# Side-chain changes at the interface of a nanobody and a secreted protein

A tyrosine carried on a helix stood out in the site examined on the target, a secreted protein or possibly one domain of it. The site also included strands rich in aromatic residues and loops rich in glycine and acidic residues. All structures and binding outcomes described here were computed, and none was measured.

Target sequence: MAYWGYFVVGRSERPLAELGALTAASGMTLLQTAPGGWQVWEYPSGDGDVGSMNALARETGAPALFGYVMNSVCVAVEAAAPQSGAWTTCLARRAMAGYLAGGPGDGEQEGLGVEDYFLTPGEAAERAVAWAAEAGHTVAPGPLAQVLGVDPDPSEPLAENLFFRFLDRLGVVPL

Starting nanobody sequence: QVQLQESGGGLVQAGGSLRLSCAASGNIPSIDPMGWYRQAPGKEREFVAAINGDDIPNYADSVKGRFTISRDNAKNTVYLQMNSLKPEDTAVYYCASILQGYWGQGTQVTVSS

Co-folded model of the target and the binder:
Amino acid sequence: MAYWGYFVVGRSERPLAELGALTAASGMTLLQTAPGGWQVWEYPSGDGDVGSMNALARETGAPALFGYVMNSVCVAVEAAAPQSGAWTTCLARRAMAGYLAGGPGDGEQEGLGVEDYFLTPGEAAERAVAWAAEAGHTVAPGPLAQVLGVDPDPSEPLAENLFFRFLDRLGVVPL
Amino acid sequence: QVQLQESGGGLVQAGGSLRLSCAASGNIPSIDPMGWYRQAPGKEREFVAAINGDDIPNYADSVKGRFTISRDNAKNTVYLQMNSLKPEDTAVYYCASILQGYWGQGTQVTVSS
């Protein structure tokens, strides 16, 4: 079964679902925790929007991010941290390009590419290093850029697995 | 599911202005870029403008400097301000949720010379 929905990631002593930044996502389910107070919550997209990662980062005082998984084939990522700010990127960029090209159903229009909406793997890796530093982790940009640049075969493992690999490279939710 | 409804179309003389609105009946994820497309008689549908989750707009070359897209997430609404309209802007204008693939029914814009 393909997944459409969010994984929301943040650090807090309280359940993220109780925080003001996430009140619109009242039906979230805790998926797992990690050392240092890190939490991963899931929220199916049919139940609405989760809220702003910039707002979550401000409320918790810690880095926050979500992955919006689309049909288990790609992920739109929104990330924020109190000092280094907010940014967006994606995972499985070839599949994401299919959703962006000419809007639904066409695929032939010029002028819309992944880079019009999302940071490149290199740009996102630089932002992710700063994000991870605010989480207390020193990480290298190379492994981050590698995950951000992966284009799995459509018959390959689900895009949500790529998202958790990205979390591992950030150092906040180890595999 | 989510329905998109365009409004604000009509007949206008060349050089005039129109403001299109697109209201969503339910939640569209803020990460999902919202866009405007248009289709003139006998032509393929073409991209006009889009706005992403960071409120960064993108425009087709043919409308840059004349059209402005904006989003009001509190109202679940996207706008297209169209200035300095030309007869070649005549088309049915469609609103879309780009990542989720929802389309509106379209609103007619007719620019007379």
């Amino acid at each position: 079964m393909a997944y459409w929905g969010y994984f929301v990631v943040g650090r807090s002593e309280r359940p993220l679902a109780e925080l003001g930044a996430l009140t619109a996502a009242s039906g979230m389910t805790l998926l797992q925790t990690a050392p240092g107070g890190w939490q991963v919550w899931e929220y199916p997209s049919g139940d609405g929007d989760v809220g702003s990662m910039n707002a979550l980062a401000r409320e918790t005082g810690a880095p926050a991010l979500f992955g919006y998984v689309m049909n288990s084939v790609c992920v739109a990522v929104e990330a924020a941290a109190p000092q280094s700010g907010a940014w967006t990127t994606c995972l499985a960029r070839r599949a994401m390009a299919g959703y962006l090209a000419g809007g639904p159903g066409d695929g032939e229009q010029e002028g819309l590419g992944v880079e019009d909406y999302f940071l490149t793997p290199g740009e996102a890796a630089e932002r992710a290093v700063a994000w991870a530093a605010e989480a207390g982790h020193t990480v290298a940009p190379g492994p981050l850029a590698q995950v951000l640049g992966v284009d799995p075969d459509p018959s390959e493992p689900l895009a949500e697995n790529l998202f958790f690999r990205f979390l591992d490279r950030l150092g906040v939710v180890p595999l | 599911q989510v329905q998109l409804q365009e409004s604000g179309g009509g007949l206008v003389q060349a050089g005039g202005s129109l403001r299109l609105s697109c209201a969503a009946s339910g939640n569209i994820p803020s990460i999902d870029p919202m866009g405007w497309y248009r289709q003139a008689p006998g032509k393929e549908r073409e991209f006009v403008a889009a706005i992403n989750g960071d409120d960064i707009p993108n425009y087709a070359d043919s409308v840059k400097g004349r059209f402005t897209i904006s989003r009001d997430n509190a109202k679940n609404t996207v706008y297209l301000q169209m200035n300095s309209l030309k007869p070649e802007d005549t088309a049915v204008y469609y609103c879309a949720s780009i990542l989720q693939g929802y389309w509106g029914q379209g609103t007619q814009v007719t620019v007379s010379s």

Numbering ran sequentially along each chain, without an antibody scheme. In the starting model, binder Pro33 and Ala50 rested against that tyrosine, target Tyr117. In the binder's first complementarity-determining loop (CDR1), Ser30 hydrogen-bonded to target Asp49 and Ile31 lay against the strands, while Ile98 and Leu99 of CDR3 met target Leu100. In each trial a script changed the current lead, the best binder design up to that point.

## 1. Binder positions 27, 29 and 58

Arginine in place of Asn27, tyrosine in place of Pro29 and lysine in place of Asn58 came out behind in the prediction. In the starting binder, Pro29 had leaned on target Tyr68, Asn58 in CDR2 had hydrogen-bonded to the backbone of target Asp116, and Asn27 had only grazed the target. The variant could not be placed reliably, so contacts did not explain the setback.

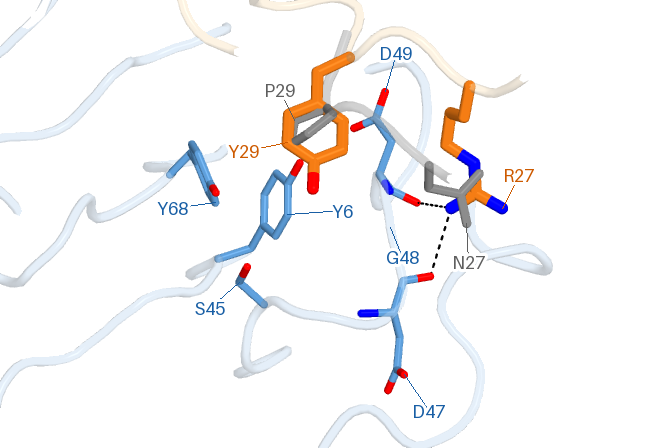
Tyrosine in place of Pro29 and arginine in place of Asn27 near target Asp47, Asp49 and Tyr68, with old side chains gray, new ones orange and target residues blue. In every panel, a dashed line is a polar contact in that particular model; some don't hold up in repeat predictions, and the text doesn't count them.

## 2. Binder position 50

Lysine in place of Ala50, in CDR2, was predicted to be damaging. It kept alanine's contact with target Tyr117 and reached target Leu112 and Asp116, hydrogen-bonding to the latter's backbone. However, binder Asn58 lost its own bond to that backbone, binder Ser30 lost a bond to target Asp49, and binder Ile98 left target Leu100. Accommodating the long side chain may have cost more than it returned.

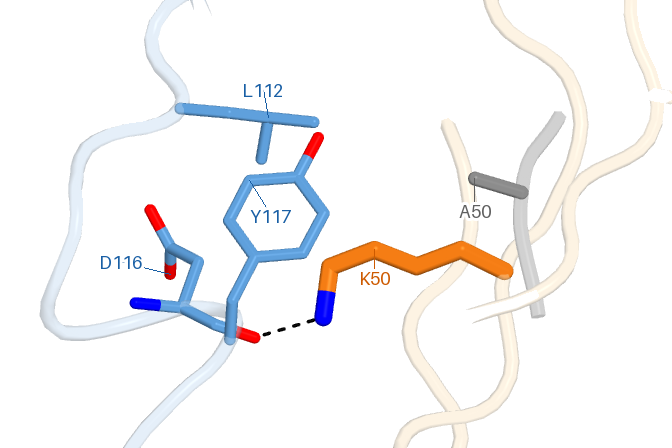
Lysine in place of Ala50, with target Leu112, Asp116 and Tyr117.

## 3. Binder positions 31, 97 and 98

With valine in place of Ile31, phenylalanine in place of Ser97 and valine in place of Ile98, the design came out behind in the prediction. Binder Ile31 had touched target Phe66, Tyr68, Ala76 and Thr88, of which the shorter valine retained only Phe66 and Ala76. In CDR3, position 98 moved from target Leu100 to Tyr117, and position 97 had no lasting partner in either form. Reduced packing on the strands was a plausible cause, although this trial did not isolate it.

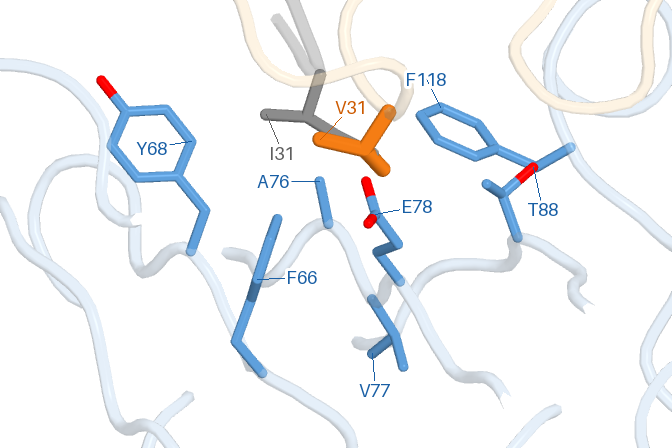
Valine in place of Ile31, with target Phe66, Tyr68, Ala76 and Thr88.

## 4. Binder positions 31 and 99

Leucine in place of Ile31, together with lysine in place of Leu99, was predicted to be severely damaging. No dependable model of the complex emerged. Binder Leu99 had lain against target Met70 and Leu100, a nonpolar surface likely to suit a charged amine poorly, but the altered branching at position 31 could also have been responsible.

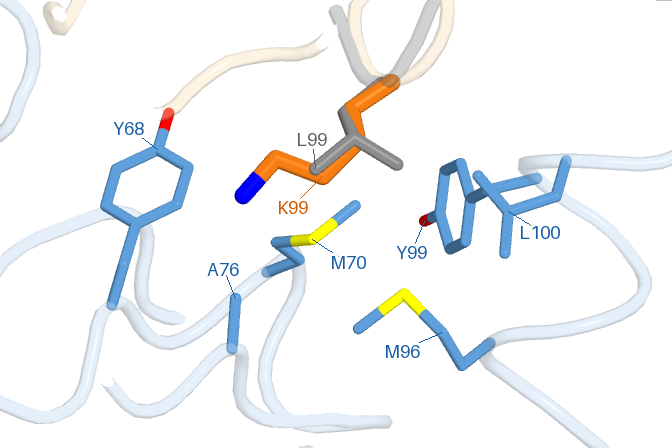
Lysine in place of Leu99, overlaid on the earlier design's pose beside target Met70, Met96 and Leu100.

## 5. Binder positions 28, 30 and 101

Valine in place of both Ile28 and Ser30, with aspartate in place of Gly101, came out behind in the prediction. Binder Ser30 had hydrogen-bonded to target Asp49 through its backbone and side chain, whereas valine, which has no hydroxyl, merely brushed target Glu78. Binder positions 28 and 101 made little or no contact. Binder Ile31 gained packing as Pro29 and Leu99 lost some, leaving the missing polar anchor as a likely explanation.

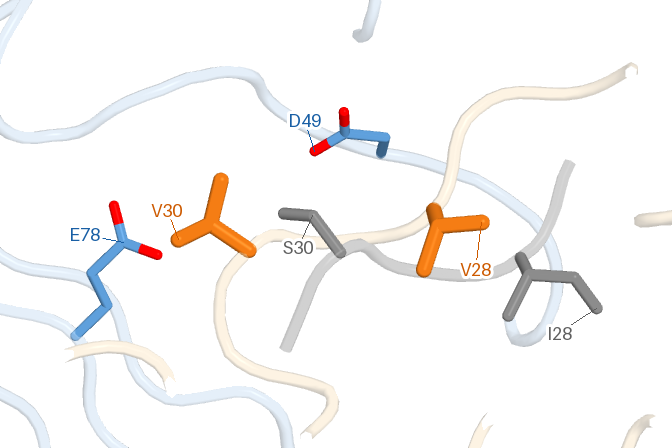
Valine in place of Ser30 and of Ile28, with target Asp49 and Glu78.

## 6. Binder positions 31, 98 and 101

The combination of threonine in place of Ile31, glutamine in place of Ile98 and aspartate in place of Gly101 came out far behind in the prediction. The isoleucines had covered hydrophobic parts of the target, including Phe66 and Leu100. Polar replacements would be costlier to bury there, but without a trustworthy binding geometry this remained an inference.

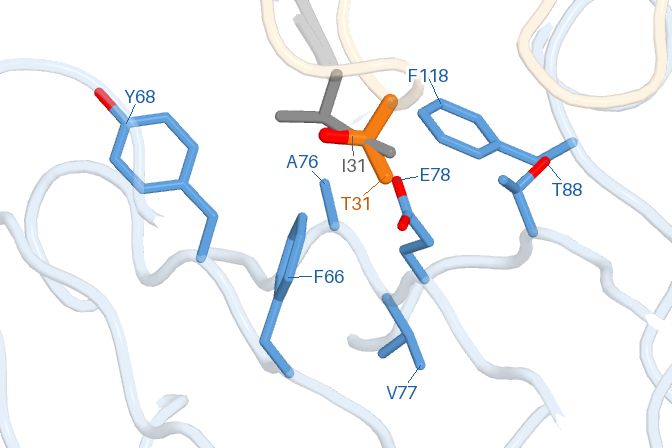
Threonine in place of Ile31, with target Phe66, Tyr68 and Ala76.

## 7. Binder position 100

Arginine in place of Gln100, in CDR3, was predicted to be highly advantageous. Glutamine had scarcely reached target Tyr68. Arginine lay against target Trp4, hydrogen-bonded to the backbone of target Gly46 and formed a salt bridge with target Asp47. Its long arm and flat, positively charged tip appeared well matched to an acidic loop beside an aromatic ring.

Elsewhere, binder Pro29 gained contact with target Asp47 and framework Tyr37 bonded to the backbone of target Gly102, although binder Ile31 and Leu99 gave up some packing. This variant became the current lead.

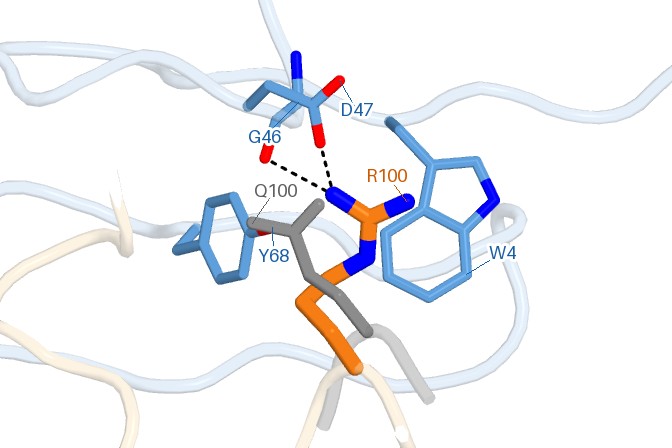
Arginine in place of Gln100, with target Trp4, Gly46, Asp47 and Tyr68.

## 8. Binder positions 31 and 98

Methionine in place of Ile31 and tyrosine in place of Ile98 left the design far behind in the prediction. In the current lead, Ile98 had contacted target Leu100 and Tyr117 and shared a backbone hydrogen bond with target Ala101. The variant's placement was uncertain, so a poor fit of the flexible methionine or bulky tyrosine could only be suspected.

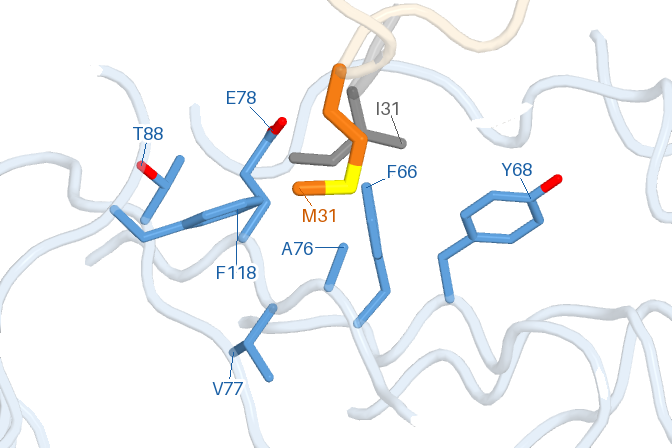
Methionine in place of Ile31, with target Phe66, Tyr68 and Thr88.

## 9. Binder position 52

Glutamine in place of Asn52, in CDR2, was predicted to be tolerated, finishing about level with the current lead. The longer amide preserved the hydrogen bond to the backbone of target Tyr117 and added packing against that residue, while binder Asn58 lost its bond to target Asp116. These and other rearrangements seemed to cancel, and the change was not carried forward.

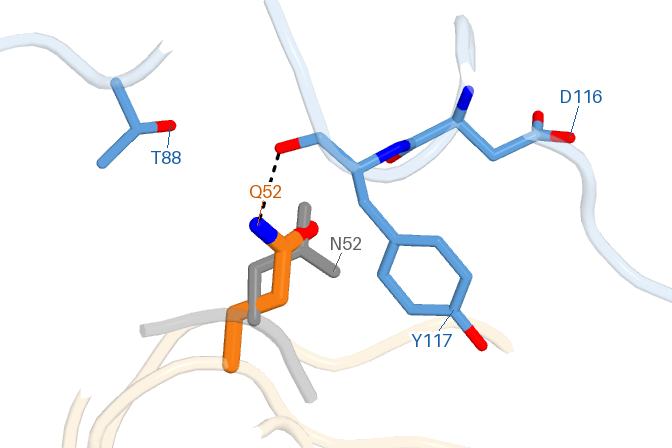
Glutamine in place of Asn52, with target Thr88, Asp116 and Tyr117.

## 10. Binder position 30

Lysine in place of Ser30 came out far behind in the prediction. Serine's hydrogen bonds to target Asp49 gave way to a glancing contact with target Glu78, and neighbouring binder Pro29 lost its hold on target Asp47. Despite the nearby acids, lysine formed no salt bridge. The position apparently depended on the geometry of a short hydrogen-bond donor, for which positive charge was no substitute.

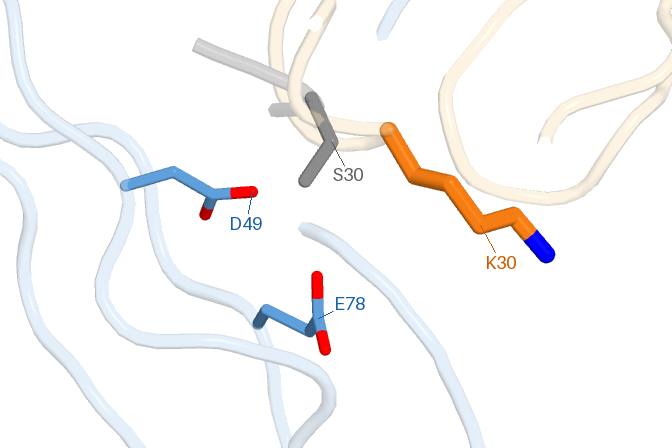
Lysine in place of Ser30, with target Asp49 and Glu78.

## 11. Binder positions 30, 97 and 99

Asparagine in place of Ser30, glycine in place of Ser97 and aspartate in place of Leu99 were together predicted to be severely damaging. The binder shifted, its residue 30 bonding to target Glu78 instead of Asp49. Binder Leu99 had rested on target Met70 and Phe118, whereas aspartate only skimmed target Leu100. Position 97 lost a faint contact with target Ala101. Both the displaced CDR1 anchor and a charge facing nonpolar surface may have contributed.

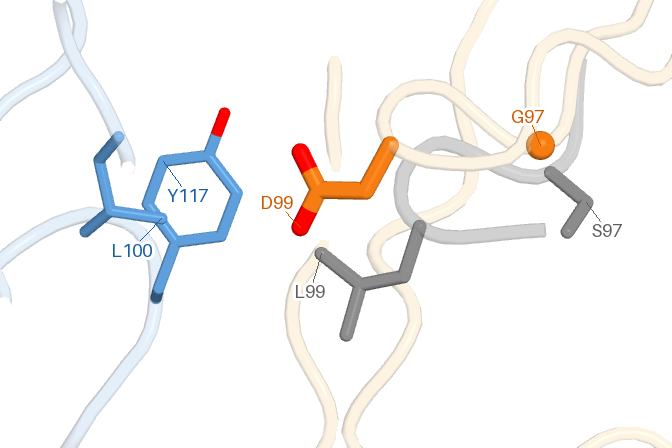
Aspartate in place of Leu99 and glycine in place of Ser97 near target Leu100 and Tyr117, with the old binder overlaid on the new pose.

## 12. Binder position 31

Valine in place of Ile31, this time alone, came out far behind in the prediction. It kept contact with target Phe66 and Thr88 but exchanged target Tyr68 for Ala76. The binder moved, its Pro29 leaving target Asp47 and Tyr68 and its Ser30 losing the backbone bond to target Asp49. Such effects from removing one carbon suggested that isoleucine helped to seat the whole of CDR1.

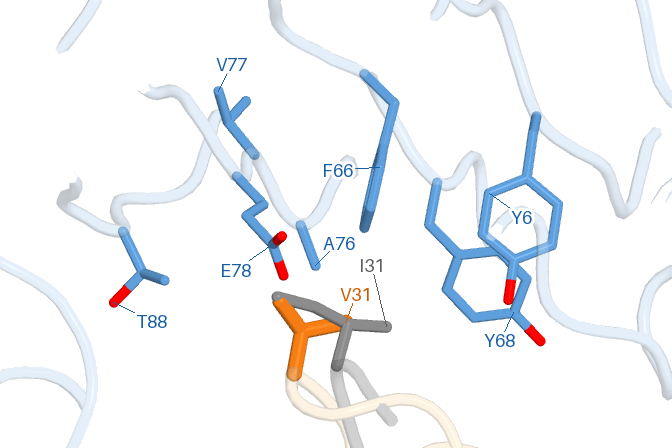
Valine in place of Ile31, with target Phe66, Tyr68, Ala76 and Thr88.

## 13. Binder positions 29 and 31

Pairing methionine in place of Pro29 with leucine in place of Ile31 was predicted to be highly damaging. Proline had stiffened CDR1 while touching target Asp47 and Tyr68. No credible arrangement was obtained for the variant, and the loss of that rigidity could not be separated from the change at position 31.

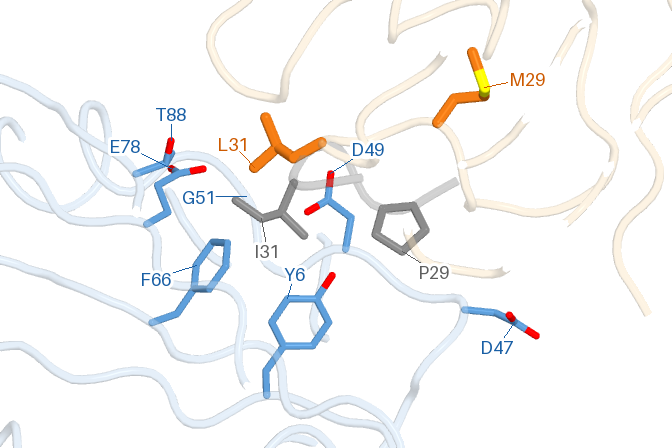
Leucine in place of Ile31 and methionine in place of Pro29, overlaid on the earlier design's pose near target Asp47, Phe66 and Thr88.

## 14. Binder position 31

On its own, leucine in place of Ile31 came out far behind in the prediction. Where isoleucine had fitted against target Phe66, Tyr68 and Thr88, its isomer yielded no reliable complex. Leucine branches one carbon farther from the backbone, so shape probably mattered beyond hydrophobicity. Taken with the valine result, this pointed to a need for both early branching and sufficient length.

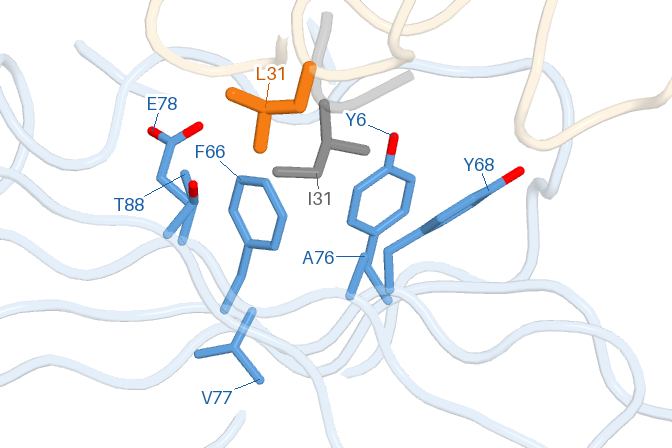
Leucine in place of Ile31, overlaid on the earlier design's pose near target Phe66, Tyr68 and Thr88.

## 15. Binder positions 54 and 98

Leucine in place of both Asp54 and Ile98 came out ahead in the prediction. In CDR2, aspartate had touched only target Thr88, whereas leucine also covered target Glu78, Ala86 and Trp87. Binder Leu98 stayed against target Leu100 and Tyr117 but lacked the backbone bond to target Ala101. Binder Arg100 and Tyr102 gained packing on target Gly46 and Asp47, respectively, as some framework contacts lapsed. Broader packing may have explained the gain, though neither change was isolated. Both entered the current lead.

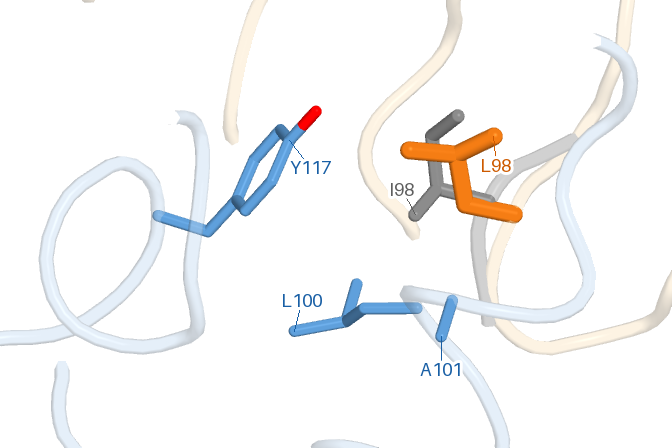
Leucine in place of Ile98, with target Leu100, Ala101 and Tyr117.

## 16. Binder positions 31 and 53

Valine in place of Ile31, combined with isoleucine in place of Gly53, was predicted to be severely damaging. Valine retained target Phe66 and Tyr68 but lost target Thr88. In CDR2, the new isoleucine pressed on target Glu78, which glycine had hardly touched, while binder Leu54 lost that contact. The result agreed with the earlier cost of valine alone, although bulk at position 53 might have added to it.

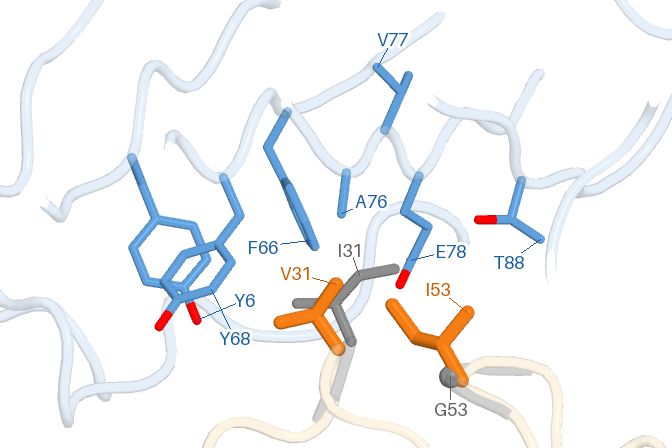
Valine in place of Ile31 and isoleucine in place of Gly53, with target Phe66, Tyr68, Glu78 and Thr88.

## 17. Binder positions 33, 54 and 99

Isoleucine in place of Pro33, aspartate in place of Leu54 and phenylalanine in place of Leu99 were jointly predicted to be advantageous. Binder Leu99 had touched target Met70 and Leu100, whereas phenylalanine nestled among target Tyr68, Met70, Met96 and Phe118, whose rings and sulfur atoms are good partners for an aromatic side chain. Binder position 33 stayed on target Tyr117, and the restored Asp54 made no persistent contact.

Binder Asn27 also gained hydrogen bonds to target Asp47 and Asp49, while binder Pro29, Ile31 and Asn58 lost some interactions. Phenylalanine offered the most visible explanation, but the credit belonged to the set, which was carried forward whole.

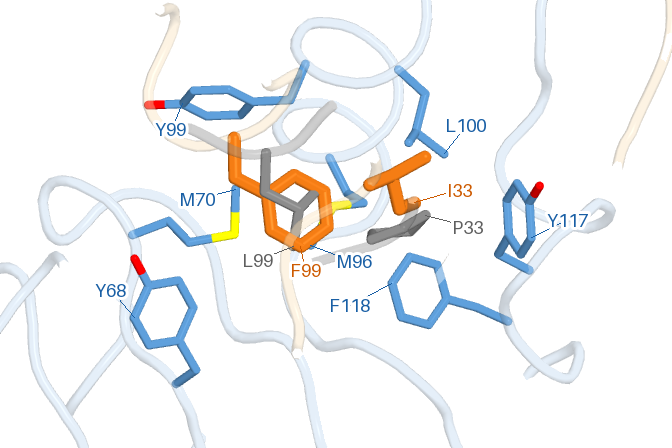
Phenylalanine in place of Leu99 and isoleucine in place of Pro33, with target Tyr68, Met70, Met96, Tyr117 and Phe118.

## 18. Binder positions 27 and 33

With glutamate in place of Asn27 and glycine in place of Ile33, the design came out far behind in the prediction. The binder changed position. Its residue 27 left target Asp47 and Asp49 for target Ser52 and a salt bridge with target Arg58, and its Ser30 lost the bonds to target Asp49. Glycine, lacking a side chain, gave up the packing on target Tyr117. Repulsion from the acidic loop and a looser CDR1 were both plausible causes.

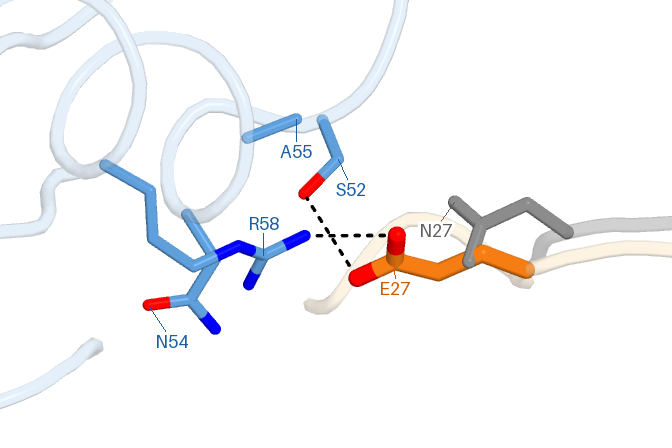
Glutamate in place of Asn27 near target Ser52 and Arg58, with the old binder overlaid on the new pose.

## The final design and the preferences of the site

The best design was that of trial 17, which came out far ahead of the start in the prediction and had a confidently modelled interface. It carried isoleucine in place of Pro33, leucine in place of Ile98, phenylalanine in place of Leu99 and arginine in place of Gln100.

Final nanobody sequence: QVQLQESGGGLVQAGGSLRLSCAASGNIPSIDIMGWYRQAPGKEREFVAAINGDDIPNYADSVKGRFTISRDNAKNTVYLQMNSLKPEDTAVYYCASLFRGYWGQGTQVTVSS

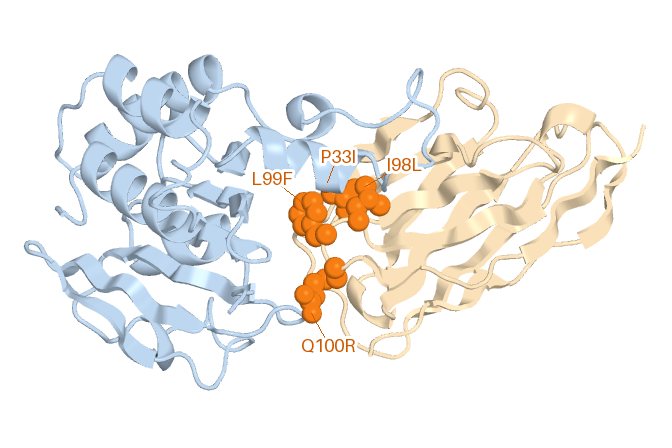
The whole final complex, with the target pale blue, the binder pale orange and side chains that differ from the start as orange spheres.

The predictions most clearly favored three binder residues: Arg100, reaching target Trp4 and Asp47; the small, polar Ser30, bonding to target Asp49; and Ile31, fitted against target Phe66 and Tyr68. On evidence from combined changes, they also favored an aromatic ring at binder position 99 beside the target methionines, aliphatic side chains at 33 and 98 against target Tyr117 and Leu100, and a neutral amide at 27. They argued against shortening or reshaping binder Ile31, against lysine at 30 or 50 despite the nearby target acids, and, less certainly, against either charge at 99.